The target was the Coenzyme Q-binding protein COQ10 START domain-containing protein from Pseudomonadota.

Target sequence: MPLVSSDLKEYSRTFSVSKPIDEVFKVLNNVEDYQSFIPFCSESKIIEQTETTIKALLELSFLNTSSEFISENKFKKNEFINMEFVKGPFRSFHAKWLFDSISENKTDLTFKMSYSISNPITELMFSKNIDVVSQRIIEAFKSKIEG

Starting minibinder sequence: NEEDELRERLEMIKEQLKRAIEQLRELLKRASDEDAETVRRLIRKLEAFLEALEEKAESMSSEELADLIVGATVVMAFILQQFDEIVEREEEDD

The two are predicted to dock like this:
């Protein structure tokens, strides 16, 4: 009996914020500020940065347990942010933010995630709760943007 | 109603934690001397995490429970990564 998940899972959510696309993009791409508003993010540091990329160390702390991961982001202003985990708990994990200007003061954000988790225990916990996790992340960004 | 659903999700997380601890105890029986200390440390870490979840949940509001579920789900994936790394290493050493 297989004990390893081999399936790629996908998740997507689109929502609107009442701010110009330039302001929305700045908030999402300001990785150093994540520790001030992203749930359980206790530290966020840029390791390397170019005009189109950010490599960051992120620390999550919860119930006296801390874990670190590295994300590699590729972005284009006001269009997208593509994220890939380099040191994280996934066999593969890619996330994408897409930005769409609806009007001068209204922006649509689409969050897309695709992941594969080899450990069946981890996969079950994540897949069953991805909606709650995603909603809290989305709420954090909306609050920071519209705030 | 909302709280009941969140508490059911938390119970599922605790059940999966217990299963992870059981699997690590089975791995410990077969682990090399090199890996055994790491496996013991992971068991202790998971046991402590499970205990903390149980202690925190008793007095939480629905909003606090949602945060607990988010934190447990995300941080657990990172903790169990070490388990995955040991299993992969044991399978690749032939």
């Amino acid at each position: 009996m297989p004990l390893v998940s081999s399936d790629l899972k996908e998740y997507s959510r689109t929502f609107s914020v009442s701010k110009p696309i330039d302001e929305v993009f700045k908030v999402l791409n300001n990785v150093e500020d994540y520790q001030s508003f992203i749930p359980f993010c206790s530290e966020s540091k840029i390791i390397e940065q170019t005009e189109t990329t950010i490599k960051a160390l992120l620390e999550l702390s919860f119930l006296n347990t801390s874990s670190e991961f590295i994300s590699e982001n590729k972005f284009k202003k006001n269009e997208f942010i593509n994220m890939e985990f380099v040191k994280g708990p996934f066999r593969s994990f890619h996330a994408k933010w897409l930005f769409d200007s609806i009007s001068e003061n209204k922006t649509d954000l689409t969050f897309k995630m695709s992941y594969s988790i080899s450990n069946p225990i981890t996969e079950l916990m994540f897949s069953k709760n991805i909606d709650v996790v995603s909603q809290r992340i989305i709420e954090a960004f909306k609050s920071k943007i519209e705030g | 109603n909302e709280e009941d659903e969140l508490r059911e999700r938390l119970e599922m997380i605790k059940e999966q934690l217990k299963r992870a601890i059981e699997q690590l105890r089975e791995l410990l029986k077969r682990a090399s001397d090199e890996d055994a200390e790491t496996v013991r440390r992971l068991i202790r870490k998971l046991e402590a995490f499970l205990e903390a979840l149980e202690e925190k949940a008793e007095s939480m509001s629905s909003e606090e429970l949602a945060d607990l579920i988010v934190g447990a789900t995300v941080v657990m994936a990172f903790i169990l990564q070490q388990f995955d790394e040991i299993v992969e290493r044991e399978e690749e050493d032939d």

All structures and outcomes described here were computational predictions, and none was tested by experiment.

## Candidate 1: R9A and T73S

R9A and T73S rendered the binder far less potent in predicted binding than the starting design, which remained the template, the best design so far. In helix 1, R9 had hydrogen-bonded to the target's N129 and K128 backbone, formed a salt bridge with D131 and rested against V132. Alanine only grazed N129. In helix 3, serine gave up the packing of T73 against target F126 and V133. Either loss could have contributed.

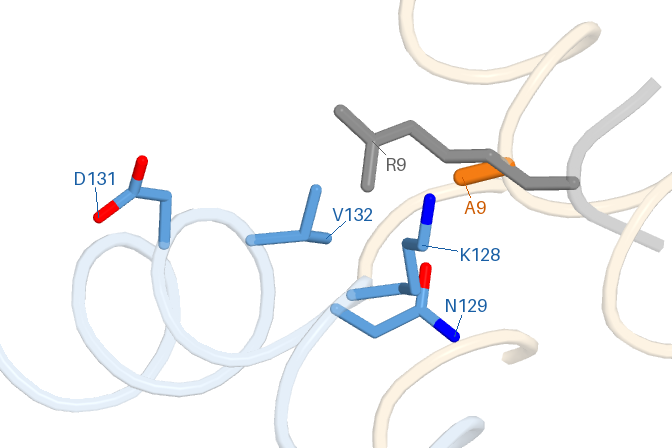
R9A, with the old side chain in gray, the new one in orange, and target K128, N129, D131 and V132 in blue. Throughout, dashed lines are the polar contacts of just the one model drawn; the text goes by what most predictions agree on, which may be fewer bonds.

## Candidate 2: R9W and D67W

R9W and D67W in the binder were expected to lower affinity for the target. W9 lay against target K128 but made none of arginine's polar bonds. In helix 3, W67 exchanged a salt bridge with target R136 for packing against P39, F40 and R136. The added aromatic surface apparently did not repay the loss of two charge pairs.

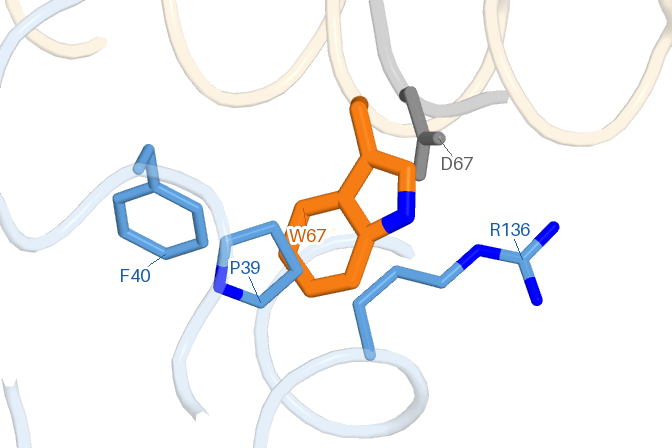
D67W beside target P39, F40 and R136.

## Candidate 3: A72Y and F83K

With A72Y and F83K, predicted binding suffered greatly. These helix 3 positions had only brushed the target, A72 at F62 and F83 at N119, and neither replacement found a stable partner. Elsewhere, binder Q16, K56 and V70 lost contact with target L124, L63 and V132, respectively. The mutations may have disturbed the packing of the binder's own helices, but their direct contacts did not explain so large a decline.

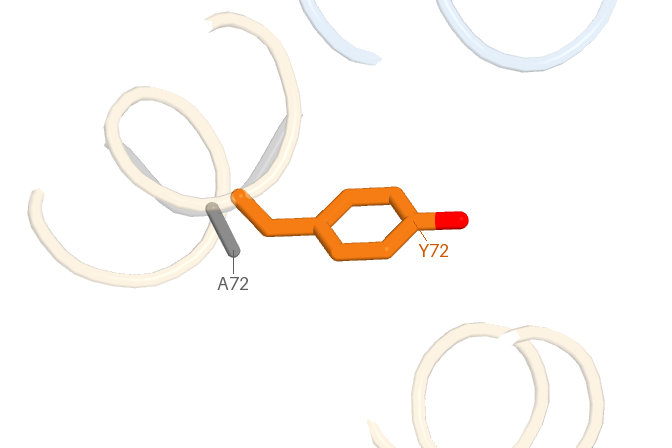
A72Y, with the old binder laid onto the new pose and no target residue near enough to draw.

## Candidate 4: Q16E and A20M

Q16E and A20M, both in helix 1, sharply weakened modelled binding. Q16 had lain against target L124 and M125, whereas glutamate kept only M125. A20 had lightly touched target I121, and methionine made no lasting contact. Binder M12 also lost its hold on target M125. A charge beside this hydrophobic patch may have been costly, although the two mutations were not separated.

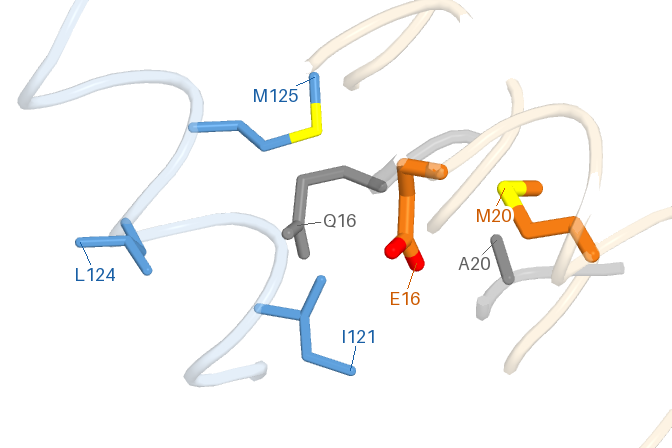
Q16E and A20M near target I121, L124 and M125.

## Candidate 5: E63L and I69N

When E63L and I69N were introduced into helix 3 of the template, predicted binding declined steeply. Leucine lost the faint contact that E63 had made with target R136, and asparagine scarcely reached target N129, against which I69 had packed. Removing an acid near an arginine and making a hydrophobic interface residue polar were both plausible causes.

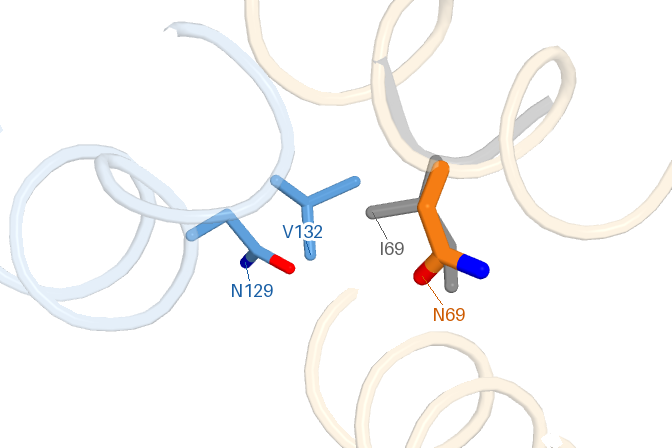
I69N with target N129 and V132.

## Candidate 6: R9T

R9T rendered the binder far less potent at binding the target in the model. The short threonine retained only a glancing contact with target N129, losing both hydrogen bonds, the salt bridge to D131 and the packing on V132. A new hydrogen bond from binder T73 to target N129 did not compensate. Made alone, this mutation showed that R9 mattered, probably for both its reach and its charged tip.

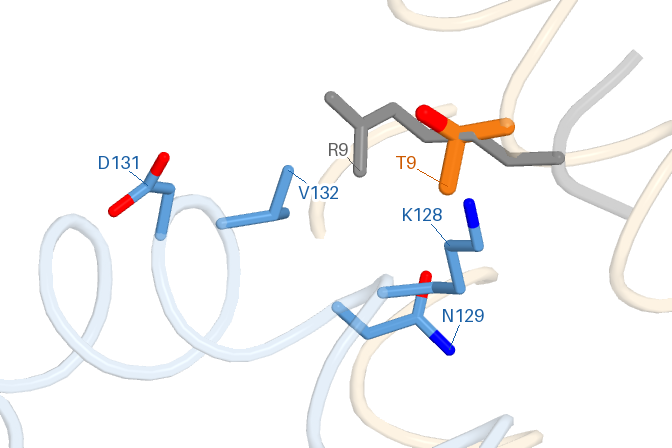
R9T facing target K128, N129, D131 and V132.

## Candidate 7: G71A

G71A in the binder was expected to leave affinity essentially intact. In helix 3, the added methyl group turned marginal contacts with target F40 and F62 into closer packing. Other contacts shifted both ways: binder V74 gained target F69, for example, while binder I79 lost target T65. There seemed to be room for alanine but no net reward, and the template kept glycine.

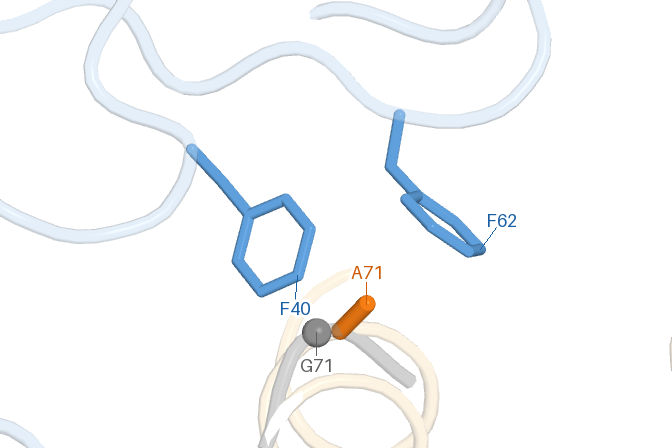
G71A beside target F40 and F62.

## Candidate 8: L68E

In the case of L68E, computed binding was largely unaffected. Glutamate at this helix 3 position leaned on target F62, as leucine had. Its methylene groups may have supplied the contact while the carboxylate stayed exposed to water. The mutation was not carried forward.

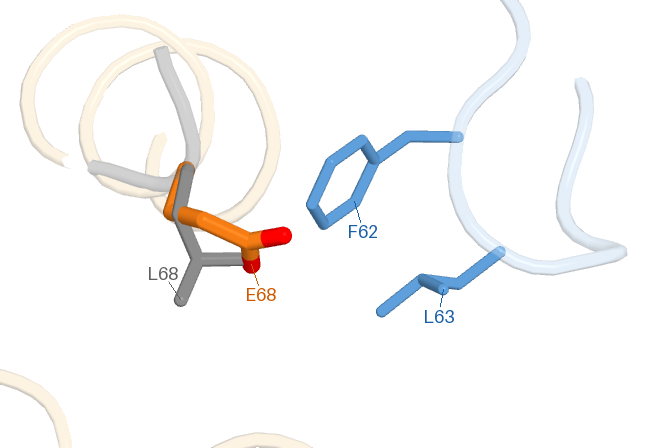
L68E near target F62 and L63.

## Candidate 9: I13H and F78S

I13H and F78S weakened predicted binding to the target. In helix 1, histidine preserved the contact with target M125 and added a hydrogen bond to N129. In helix 3, F78 had spanned target L60, S67, F69 and P89, whereas serine merely skimmed S66, S67 and P89. Losing that packing without a firm replacement was a plausible cost, but a penalty from histidine could not be excluded.

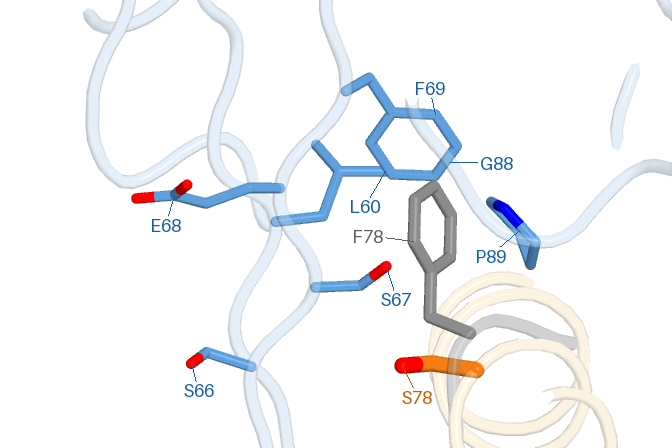
F78S among target residues including L60, S67, F69 and P89.

## Candidate 10: R19L and M76K

When R19L and M76K entered the template, modelled binding fell markedly. In helix 1, leucine kept little of the contact between R19 and target I121. In helix 3, lysine still met target M125, as methionine had, but binder M12 no longer did. Burying a charge against a nonpolar side chain is usually expensive, so the surviving contact may have concealed a penalty. Neither mutation was examined alone.

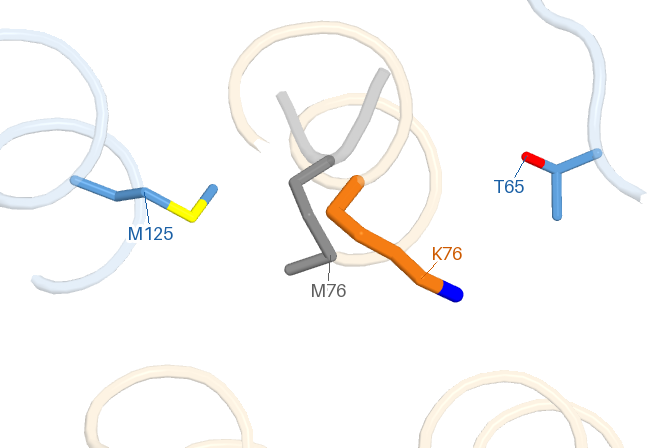
M76K with target T65 and M125.

## Candidate 11: D67E

D67E left the binder neither clearly more nor less potent in predicted binding. The longer acid in helix 3 maintained the salt bridge with target R136 and added packing against it. The flexible arginine appeared to accept either length, and the template retained aspartate.

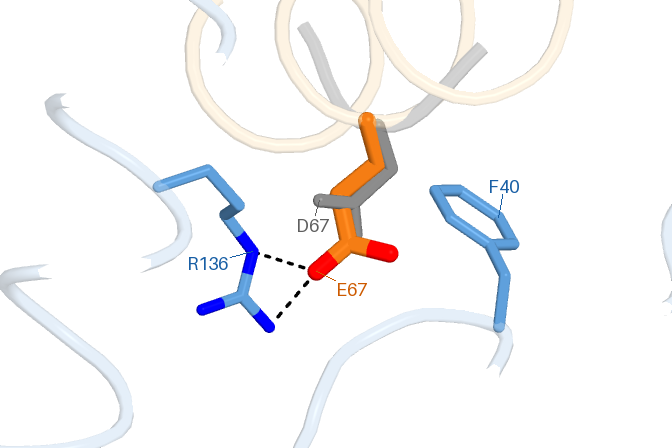
D67E beside target F40 and R136.

## Candidate 12: V75M

V75M in the binder was expected to raise affinity for the target. From helix 3, valine had contacted target F62 and T65. Methionine kept both and extended to L60 and S66. Its long, unbranched side chain probably fitted the surface of these strands more fully. This candidate became the template.

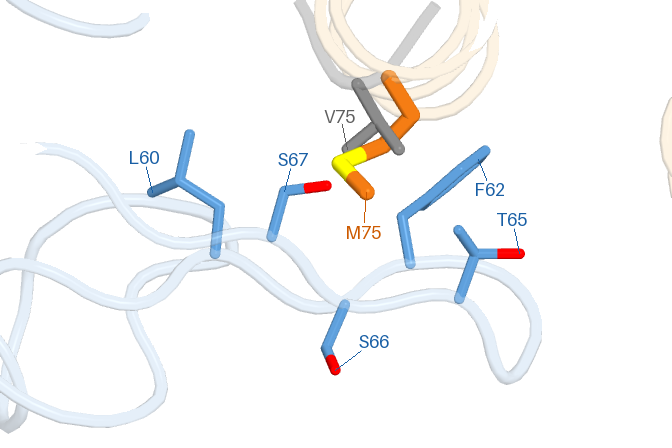
V75M against target L60, F62, T65, S66 and S67.

## Candidate 13: F78T

With F78T in the new template, predicted binding was about the same. Phenylalanine had packed against target S67, F69 and P89. Threonine instead met T65 and S67 and hydrogen-bonded to S67, while binder V74 gained contact with target L60. These gains may have offset the missing ring, which was evidently dispensable in this setting. The template kept F78.

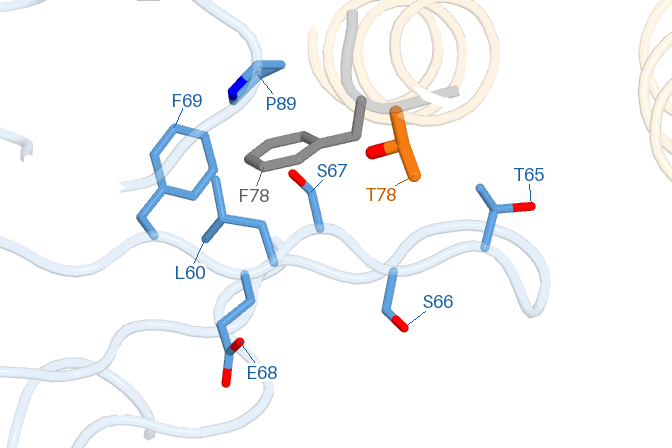
F78T among target residues including T65, S67, F69 and P89.

## Candidate 14: R9Y

R9Y weakened computed binding to the target. Tyrosine preserved the packing against target V132 but lost the polar bonds to K128, N129 and D131. Both candidates with an aromatic residue here lost less ground than those with a small one. Although their other residues differed, this suggested that bulk replaced part of arginine's contribution.

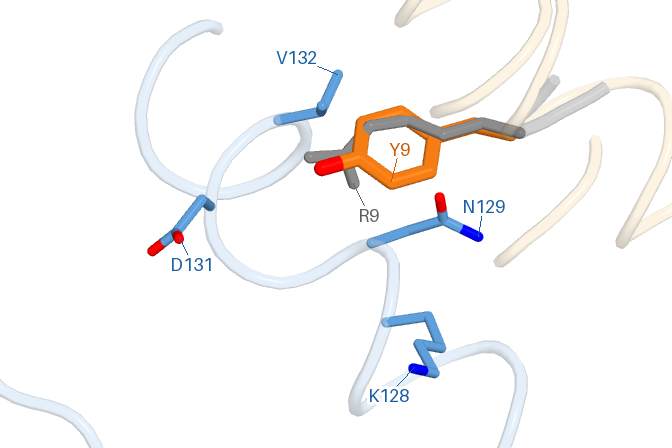
R9Y facing target K128, N129, D131 and V132.

## Candidate 15: M75I and Q81F

When M75I and Q81F were introduced into helix 3, predicted binding declined. Isoleucine kept target L60 and T65 and gained S61, but lost F62 and S66. Phenylalanine lay against the target loop at G88 and P89, yet could not reproduce glutamine's hydrogen bond to the G88 backbone. Either the altered fit or the missing bond might have been responsible.

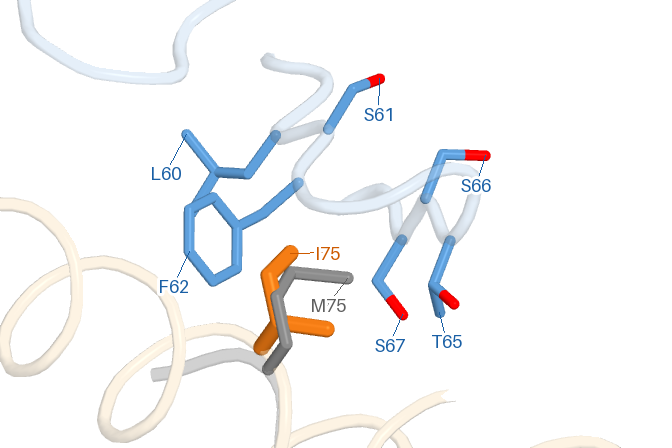
M75I beside target L60, S61, F62, T65, S66 and S67.

## Candidate 16: T73W

T73W rendered the binder far less potent in modelled binding. Threonine had contacted target F126 and V133, and tryptophan added F90, M125 and I130. However, binder V70 lost target V132, and binder F78 lost target F69 and P89. The large ring may have wedged helix 3 out of its close fit, gaining contacts at its neighbors' expense.

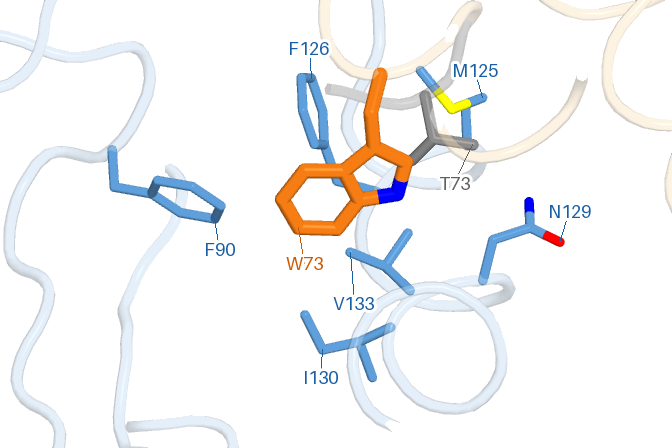
T73W among target F90, M125, F126, N129, I130 and V133.

## Candidate 17: L17I and T73V

L17I and T73V in the binder were expected to raise affinity. Position 17, in helix 1, had no persistent target contact before or after. Valine at 73 kept target F126 and exchanged V133 for M125 and N129, while binder A77 gained target F90. Replacing a hydroxyl with a methyl group at nearly constant size plausibly suited this mostly hydrophobic site, though L17I could have helped from within the binder. Both mutations were carried forward.

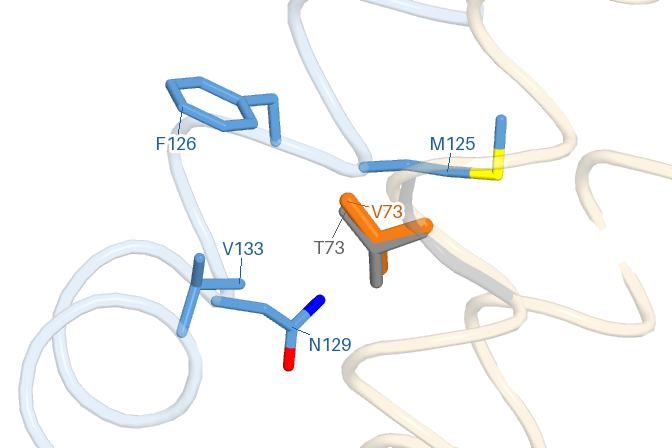
T73V with target M125, F126, N129 and V133.

## What the predictions favored

The best design overall was candidate 17, which carried L17I, T73V and V75M. It was predicted to bind better than the starting design, and its interface was modelled with confidence.

Final sequence: NEEDELRERLEMIKEQIKRAIEQLRELLKRASDEDAETVRRLIRKLEAFLEALEEKAESMSSEELADLIVGAVVMMAFILQQFDEIVEREEEDD

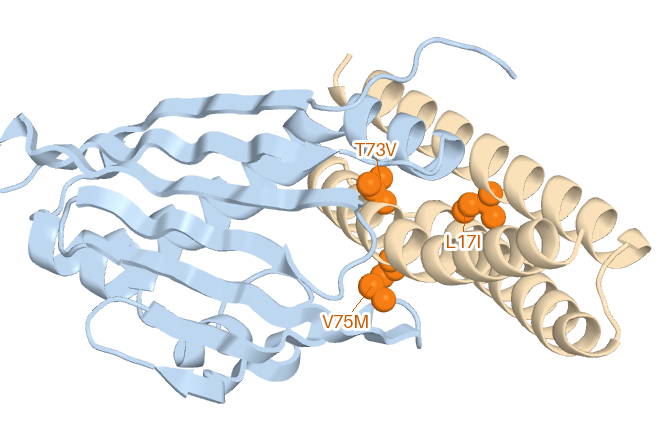
The final complex, with the target in pale blue, the binder in pale orange, and the side chains changed by L17I, T73V and V75M as orange spheres.

The predictions favored a binder that laid a largely hydrophobic helix 3 across the target and anchored helix 1 with R9, whose polar bonds reached target K128, N129 and D131. Along helix 3, they favored a flexible methionine at 75 against the strands bearing target L60, F62 and T65, and a compact valine at 73 beside target M125 and F126, the latter assessed only together with I17. Either acid at binder position 67 paired with target R136. Alanine at 71, glutamate at 68 and threonine at 78 were tolerated in the binder without clear gain.

The clearest changes to avoid were replacing R9 and placing tryptophan at 73. Paired mutations gave less certain grounds for keeping binder positions 16 and 76 uncharged near target M125, position 69 hydrophobic, position 72 small, and Q81 available to bond with the target's G88 backbone. Throughout, a side chain's size and polarity appeared to matter more to predicted binding than how many target residues it touched.